# Fitting a helical minibinder to the loops of a metallo-hydrolase

How can a helical binder cover exposed hydrophobic side chains while satisfying the charges and backbone groups scattered among them? That is the problem posed by this loop-rich site on an MBL fold metallo-hydrolase from Lentisphaerota. All structures and binding outcomes here are predicted rather than measured.

Target sequence: MKIATVPTGLLETNCYLVRPDDSRTLYVIDPGADARDIADRAAEFDYDRVAVLLTHAHVDHISGLGELCRLLRPAYVYLRGPDQAFYASPENSLPPYLPAAKDLPAVTGSTEDSDFKVIPLPGHTPGGSGFLFRGDPPALFVGDTIFAGSVGRTDLPGGDTATLLDSIRTQLLTLPDEVELYPGHGPATTVGRERKNNPYIRNSNYDQW

Starting minibinder, 69 residues: MSEAERLGEEVFEQARREVGDDPVKIVRRGLKLIMEESRKQEDGASALDFMNEAQRRLERAYAEFLAAR

Predicted starting complex, target first:
Amino acid sequence: MKIATVPTGLLETNCYLVRPDDSRTLYVIDPGADARDIADRAAEFDYDRVAVLLTHAHVDHISGLGELCRLLRPAYVYLRGPDQAFYASPENSLPPYLPAAKDLPAVTGSTEDSDFKVIPLPGHTPGGSGFLFRGDPPALFVGDTIFAGSVGRTDLPGGDTATLLDSIRTQLLTLPDEVELYPGHGPATTVGRERKNNPYIRNSNYDQW
Amino acid sequence: MSEAERLGEEVFEQARREVGDDPVKIVRRGLKLIMEESRKQEDGASALDFMNEAQRRLERAYAEFLAAR
Repeated sequence: MKIATVPTGLLETNCYLVRPDDSRTLYVIDPGADARDIADRAAEFDYDRVAVLLTHAHVDHISGLGELCRLLRPAYVYLRGPDQAFYASPENSLPPYLPAAKDLPAVTGSTEDSDFKVIPLPGHTPGGSGFLFRGDPPALFVGDTIFAGSVGRTDLPGGDTATLLDSIRTQLLTLPDEVELYPGHGPATTVGRERKNNPYIRNSNYDQW
Repeated sequence: MSEAERLGEEVFEQARREVGDDPVKIVRRGLKLIMEESRKQEDGASALDFMNEAQRRLERAYAEFLAAR
């Protein structure tokens, strides 16, 4: 598969462009800002169709959507149901950094595309999601659930520390070491690297792996 | 004031000393410093709670900085 990373906006939120090897679909993950830059990068791919996948509904992952949809005309914008209320509300904001997103398209909580698997990753938000693409190694786009050497905050509306750490333990740390993790901020990592080295998931409750 | 709150305040001032008064650079640097210090806590849940509180204090310092400009 071909993957490009476009850091966008004030918080340098990673927008990912993913084209699976046997697919004519370009997946745009978390177009947070800078829609023209994202569209310019998309032109380097070979595809017939675009779909947008949202890992969660915070403003820095979604605020580029209106313009991106005008530029690329995606077939759909995916967002898991538990985050759809946040998507439509001021709670998607990140004060004092970013006001709530505007000019947002409609979203769907379902897709018939089989290029990826949706992995529920609640805790940073109620509807946090991973998108797992087949490959050698597989690639998992995790939004703000886990970062290289860190994890997502849990004190914004709908966040929960125990839920986040449980999601990591049960959904991520049970995967093979070689699975690549593509976070919403910062560099890519692997399941194996984070299992061994991430200090936020160390203690008796999480070390039982 | 908790240790986490004190860190959030100190990190804002450290970021300003390192990167100047550019709000965007201050935020990016401050968040990185918080993550580096938070990982020193005894366990992961404590590190996350520490990080959450330190970030809230950093946000207040940043908001005060913007309001004073």

The binder meets the site with its second and third helices and the loop between them. Each variant is made from, and compared with, the best design so far, called the working design. Edits always name binder residues.

## The connecting loop and its flanking helices

Glu42Asn leaves the ranking essentially unchanged. Neither side chain makes a steady target contact from this loop position, and the working design keeps Glu42.

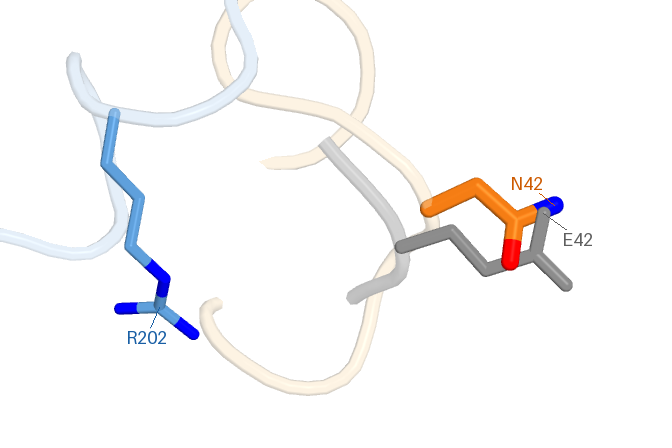
Glu42Asn is shown with target Arg202, with the old side chain gray, the new one orange and the target blue. In every panel, a dashed line is a polar contact in that particular model; the text goes by what most predictions agree on, which may be fewer bonds.

Combining Leu31Glu, Arg39Glu, Asp43Met and Asp49Asn makes the modelled interface deteriorate sharply. Beforehand, the binder's loop residues Arg39 and Asp43 rest against target Pro199 and Asn203, respectively. The variant cannot be placed reliably on the target, so the damage cannot be traced to one edit.

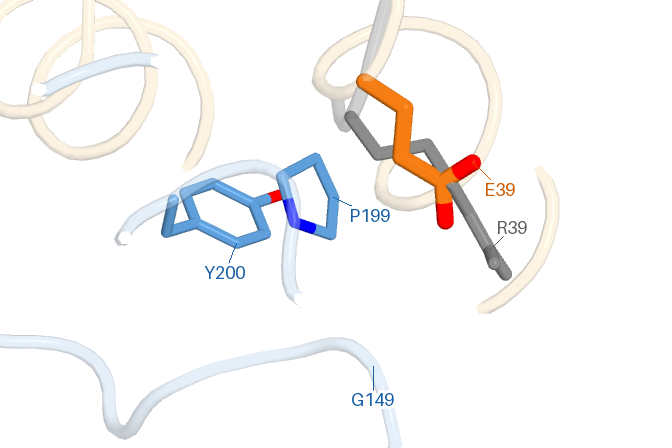
Arg39Glu is shown with target Gly149, Pro199 and Tyr200.

Leu48Gln, in the third helix, ranks lower. Leucine lies against target Val151 and Thr161. Glutamine keeps the latter contact and hydrogen-bonds to target Thr154 and the Gly152 backbone. A polar group must shed water to enter an interface, and the new bonds may not repay both that cost and the lost hydrophobic contact.

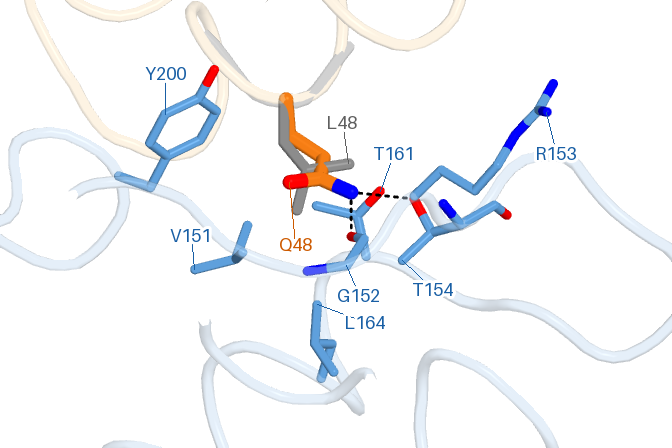
Leu48Gln is shown among target Val151, Gly152, Thr154 and Thr161.

Ala45Leu, a turn earlier, is disfavored by the calculation. Alanine grazes target Leu165 and Tyr200, while leucine only brushes target Thr161 and Tyr206. Binder Leu48 gains contact with target Tyr200, but the backbone of binder Met35 loses its hydrogen bond to that tyrosine. The extra bulk seems to shift its neighbors without finding a snug place itself.

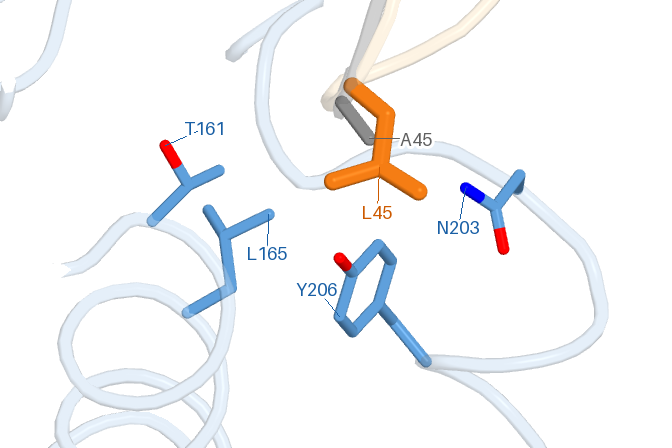
Ala45Leu is shown with target Thr161, Leu165 and Tyr206.

With Arg39Leu, Ala47Trp, Gln55Asp and Glu59Val together, the design is expected to be a much weaker binder. No reliable pose emerges. Valine cannot reproduce the salt bridge from binder Glu59 to target Arg153, and tryptophan may crowd target Tyr200 where binder Ala47 fits, but neither effect is isolated.

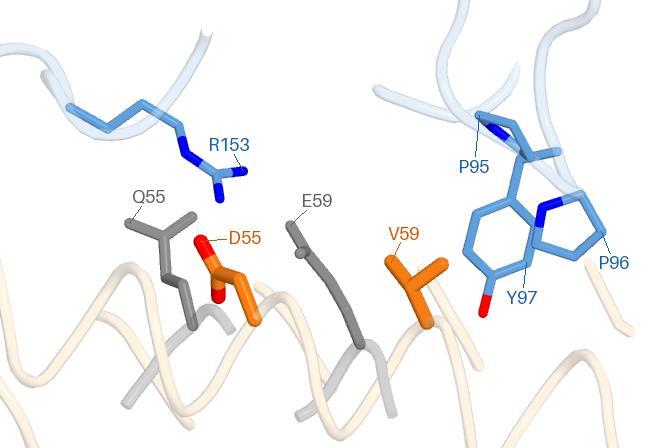
Glu59Val and Gln55Asp are shown with target Pro96, Tyr97 and Arg153.

Met35Val, in the second helix, ranks far lower. The backbone hydrogen bond to target Tyr200 disappears, valine touches target Glu12 instead, and binder Asp43 leaves target Asn203. A short, beta-branched side chain may seat this helix differently from a long, flexible one.

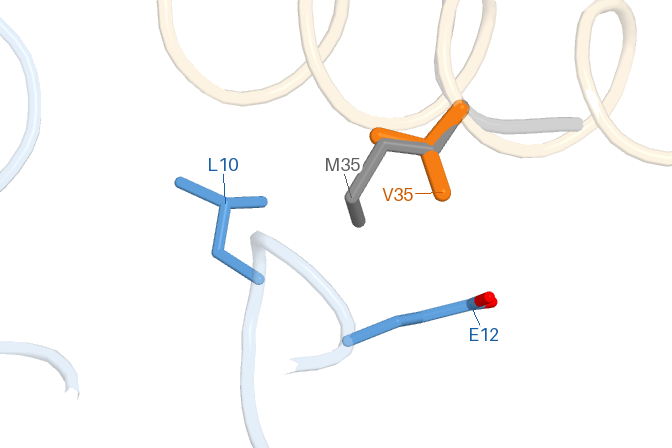
Met35Val is shown with target Leu10 and Glu12, with the old binder overlaid on the new pose.

The modelled interaction gets weaker with Arg39Ile, Glu42Gln, Met51Tyr and Glu59Gln. In the binder's loop, Ile39 adds contact with target Tyr200, and Gln42 gains a backbone hydrogen bond to target Asn205. In its third helix, however, Tyr51 only skims target Tyr200, where methionine packed, and Gln59 replaces the salt bridge to target Arg153 with a hydrogen bond. These losses may outweigh the gains.

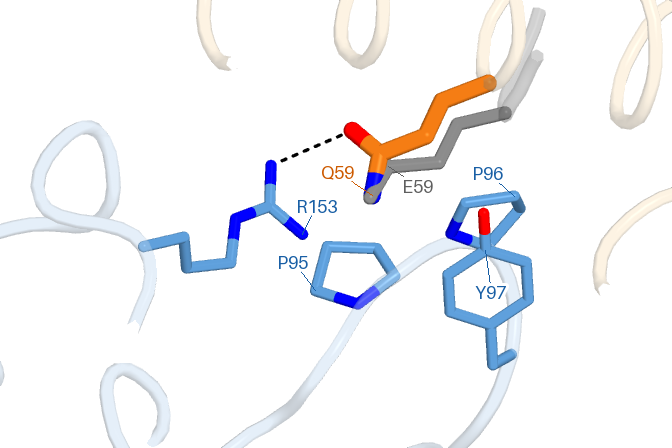
Glu59Gln is shown with target Pro96, Tyr97 and Arg153.

## Around target Arg153 and Pro199

Glu59Lys on its own is strongly disfavored by the calculation. Glutamate lies against target Pro96 and Tyr97 while pairing with target Arg153, whereas the lysine variant has no dependable placement. The likely reason is that reversing the charge turns attraction into repulsion.

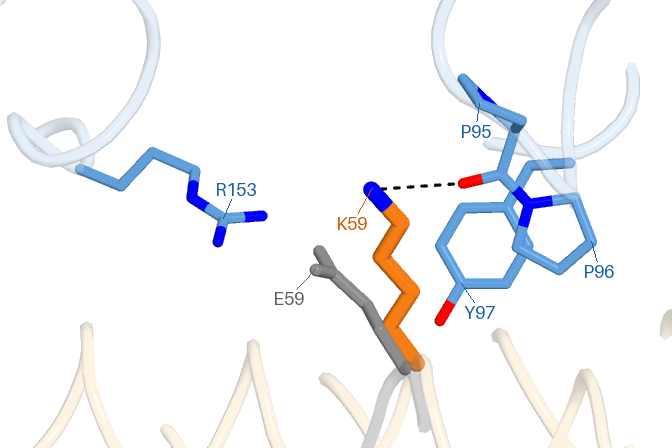
Glu59Lys is shown beside target Pro96, Tyr97 and Arg153.

The set Val27Ile, Arg39Ile, Ala47Trp and Glu59Leu ranks far lower. Binder Val27 and Glu59 both originally touch target Tyr97, but the variant's pose is too uncertain for new contacts to be read. Losing the acid opposite target Arg153 is again one plausible contributor. The starting sequence remains the working design.

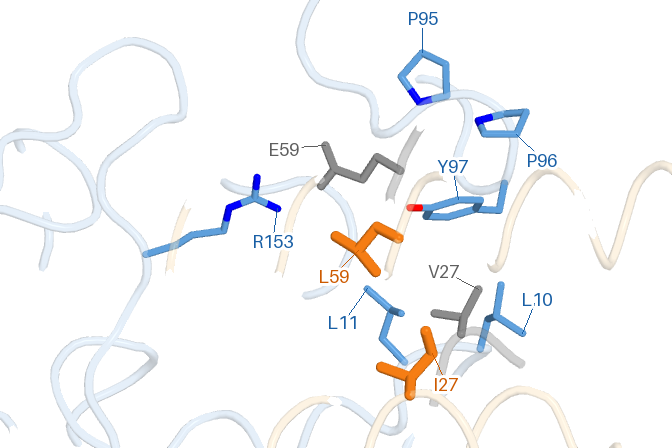
Glu59Leu and Val27Ile are shown with target Leu10, Tyr97 and Arg153.

With Arg39Pro, the modelled interface improves greatly. In this loop position, arginine touches target Pro199 and makes a backbone hydrogen bond to target Arg202. Proline gives up that bond and nestles against both Pro199 and Tyr200 of the target, while binder Val27 gains contact with target Leu10. The ring offers a compact nonpolar surface and restricts the backbone, which may hold the loop in a suitable shape. This variant becomes the working design.

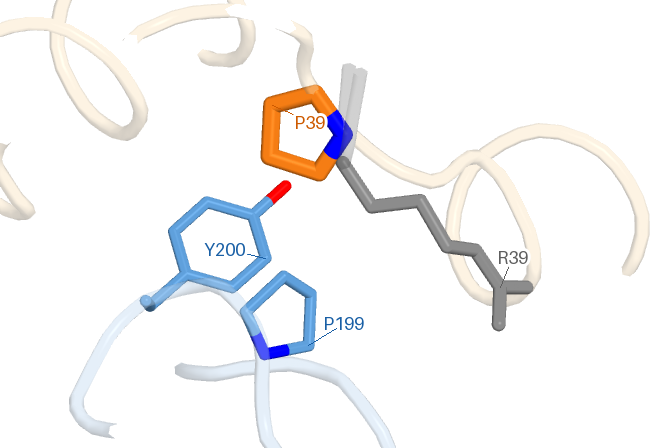
Arg39Pro is shown with target Pro199 and Tyr200.

## The helical faces, from target Tyr97 to Thr154

Leu31Glu, Glu42His, Leu58Val and Ala63Trp together make the modelled interaction much weaker. Binder Leu31 now packs against target Tyr97, which Glu31 hardly reaches. Binder His42 and Val58 make no steady contact, and Trp63 touches target Pro96 as alanine did. Putting a charge in a hydrophobic contact is a reasonable suspect, though it is not tested alone.

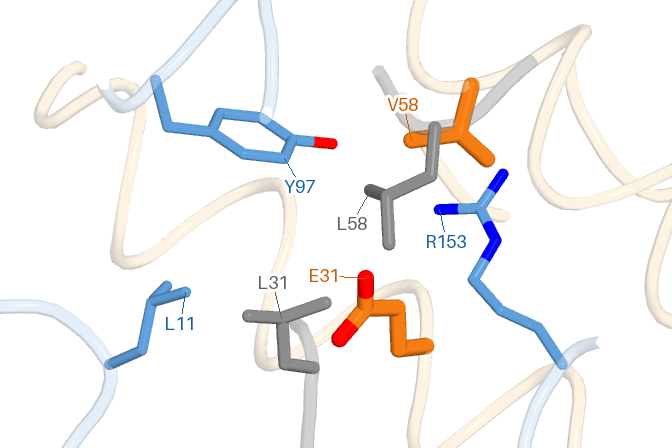
Leu31Glu and Leu58Val are shown with target Leu11, Tyr97 and Arg153.

Glu59Asp ranks lower. The shorter acid keeps the salt bridge to target Arg153 and adds a hydrogen bond to target Tyr97. Elsewhere, binder Val27 leaves target Leu10, binder Arg28 loses its hydrogen bond to the target Gly9 backbone, and binder Leu48 leaves target Thr154. A local gain apparently comes at the expense of the wider fit.

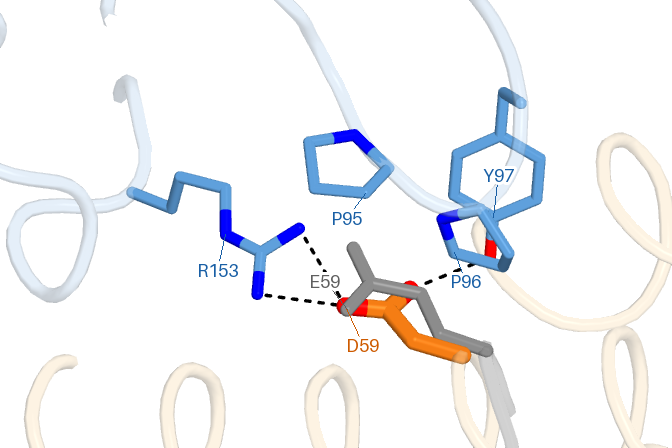
Glu59Asp is shown with target Pro96, Tyr97 and Arg153.

Met35Arg is expected to give a weaker binder. In the working design, methionine lies against target Phe147 and His185. Arginine loses this packing and shows only a backbone hydrogen bond to target Tyr200. Binder Val27 and Arg28 again let go of target Leu10 and Gly9, suggesting that the second helix shifts.

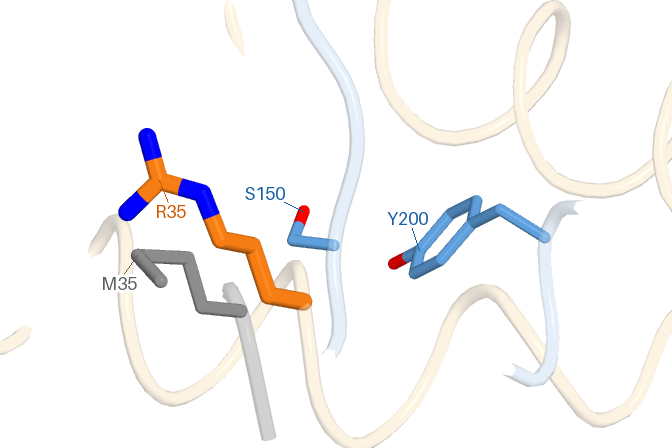
Met35Arg is shown with target Ser150 and Tyr200, with the old binder overlaid on the new pose.

Tyr62Ala, late in the third helix, makes the modelled interface deteriorate. Tyrosine covers target Pro96 and Tyr97, while alanine holds no steady contact. Aromatic rings pack well against proline and other aromatics, and a methyl group is probably too small to substitute.

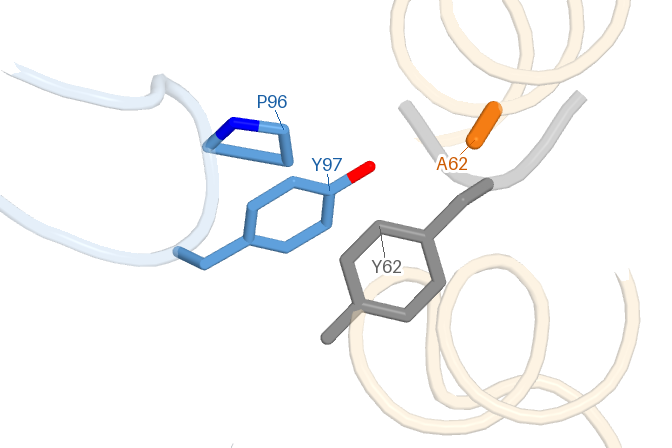
Tyr62Ala is shown with target Pro96 and Tyr97.

Glu59Trp is disfavored by the calculation. Tryptophan reaches target Leu11 and Tyr97 but forfeits the salt bridge to target Arg153, and binder Val27 loses its contacts with target Leu10 and Tyr97. More nonpolar surface does not appear to make up for the missing charge pair.

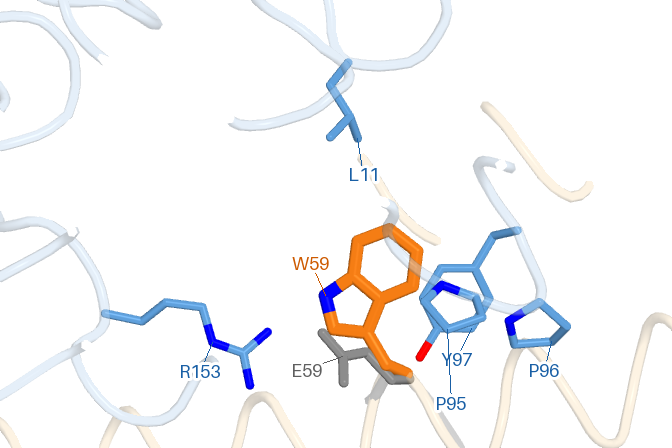
Glu59Trp is shown with target Leu11, Tyr97 and Arg153.

Asn52Thr, midway along the third helix, makes the modelled interaction far weaker. Asparagine hydrogen-bonds to both the backbone and side chain of target Thr154, whereas threonine retains only the packing against target Asp155. Binder Arg56 also comes close to the like-charged target Arg153, and binder Pro39 loses its packing. Threonine is polar too, but it probably lacks the amide's reach and geometry.

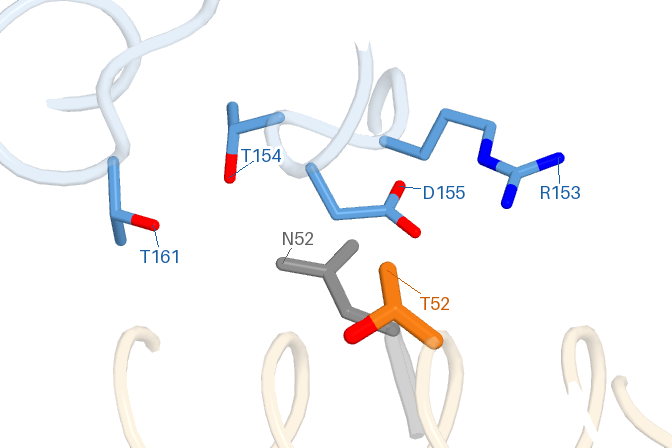
Asn52Thr is shown with target Arg153, Thr154 and Asp155.

The combination of Val24Thr, Met35Arg, Glu59Asp and Ala61Val ranks higher and is carried forward. Binder Thr24 touches target Leu10 as valine did, and position 61 still makes no steady contact. Binder Arg35 now preserves the packing against target Phe147 and His185, while Asp59 pairs with target Arg153 and hydrogen-bonds to target Tyr97. Binder Leu48 also gains contact with target Tyr200.

Met35Arg and Glu59Asp each rank lower alone, so single-edit outcomes need not predict a combination. The contacts do not reveal which edit makes the difference.

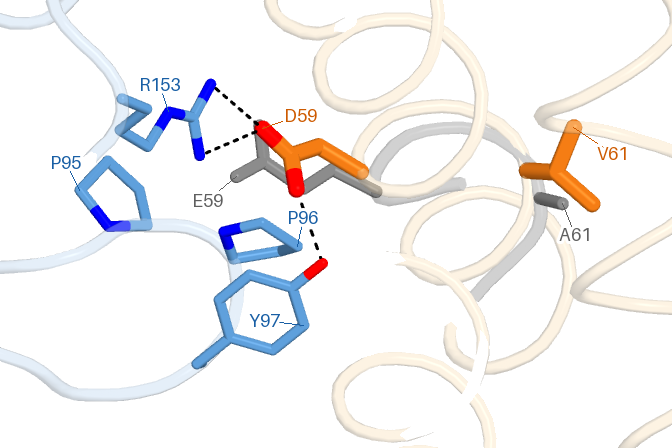
Glu59Asp and Ala61Val are shown with target Pro96, Tyr97 and Arg153.

## The whole interface

The best design carries Val24Thr, Met35Arg, Arg39Pro, Glu59Asp and Ala61Val. It ranks far above the start, and its interface is predicted with confidence.

Final sequence: MSEAERLGEEVFEQARREVGDDPTKIVRRGLKLIREESPKQEDGASALDFMNEAQRRLDRVYAEFLAAR

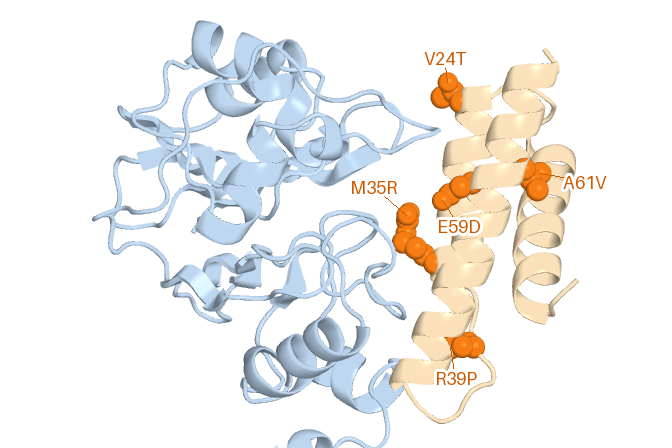
The final complex shows the target in pale blue and the binder in pale orange, with side chains that differ from the start as orange spheres.

The predictions favor proline at binder position 39, against target Pro199 and Tyr200, which is the only edit to bring a gain by itself. Along the third helix, they favor nonpolar leucine at 48 against target Val151, an asparagine amide at 52 for target Thr154, an acid at 59 opposite target Arg153, and an aromatic ring at 62 over target Pro96 and Tyr97. At 35, they prefer a long side chain lying against target Phe147 and His185. Arginine there and aspartate at 59 are favored only within the final combination.

The calculations argue against reversing or removing the charge at 59, placing short branched residues at 35 or 52, making 48 polar, trimming 62, or adding bulk at 45. They favor a binder that keeps its hydrophobic packing and polar pairings together across the site, since a new contact often costs others elsewhere.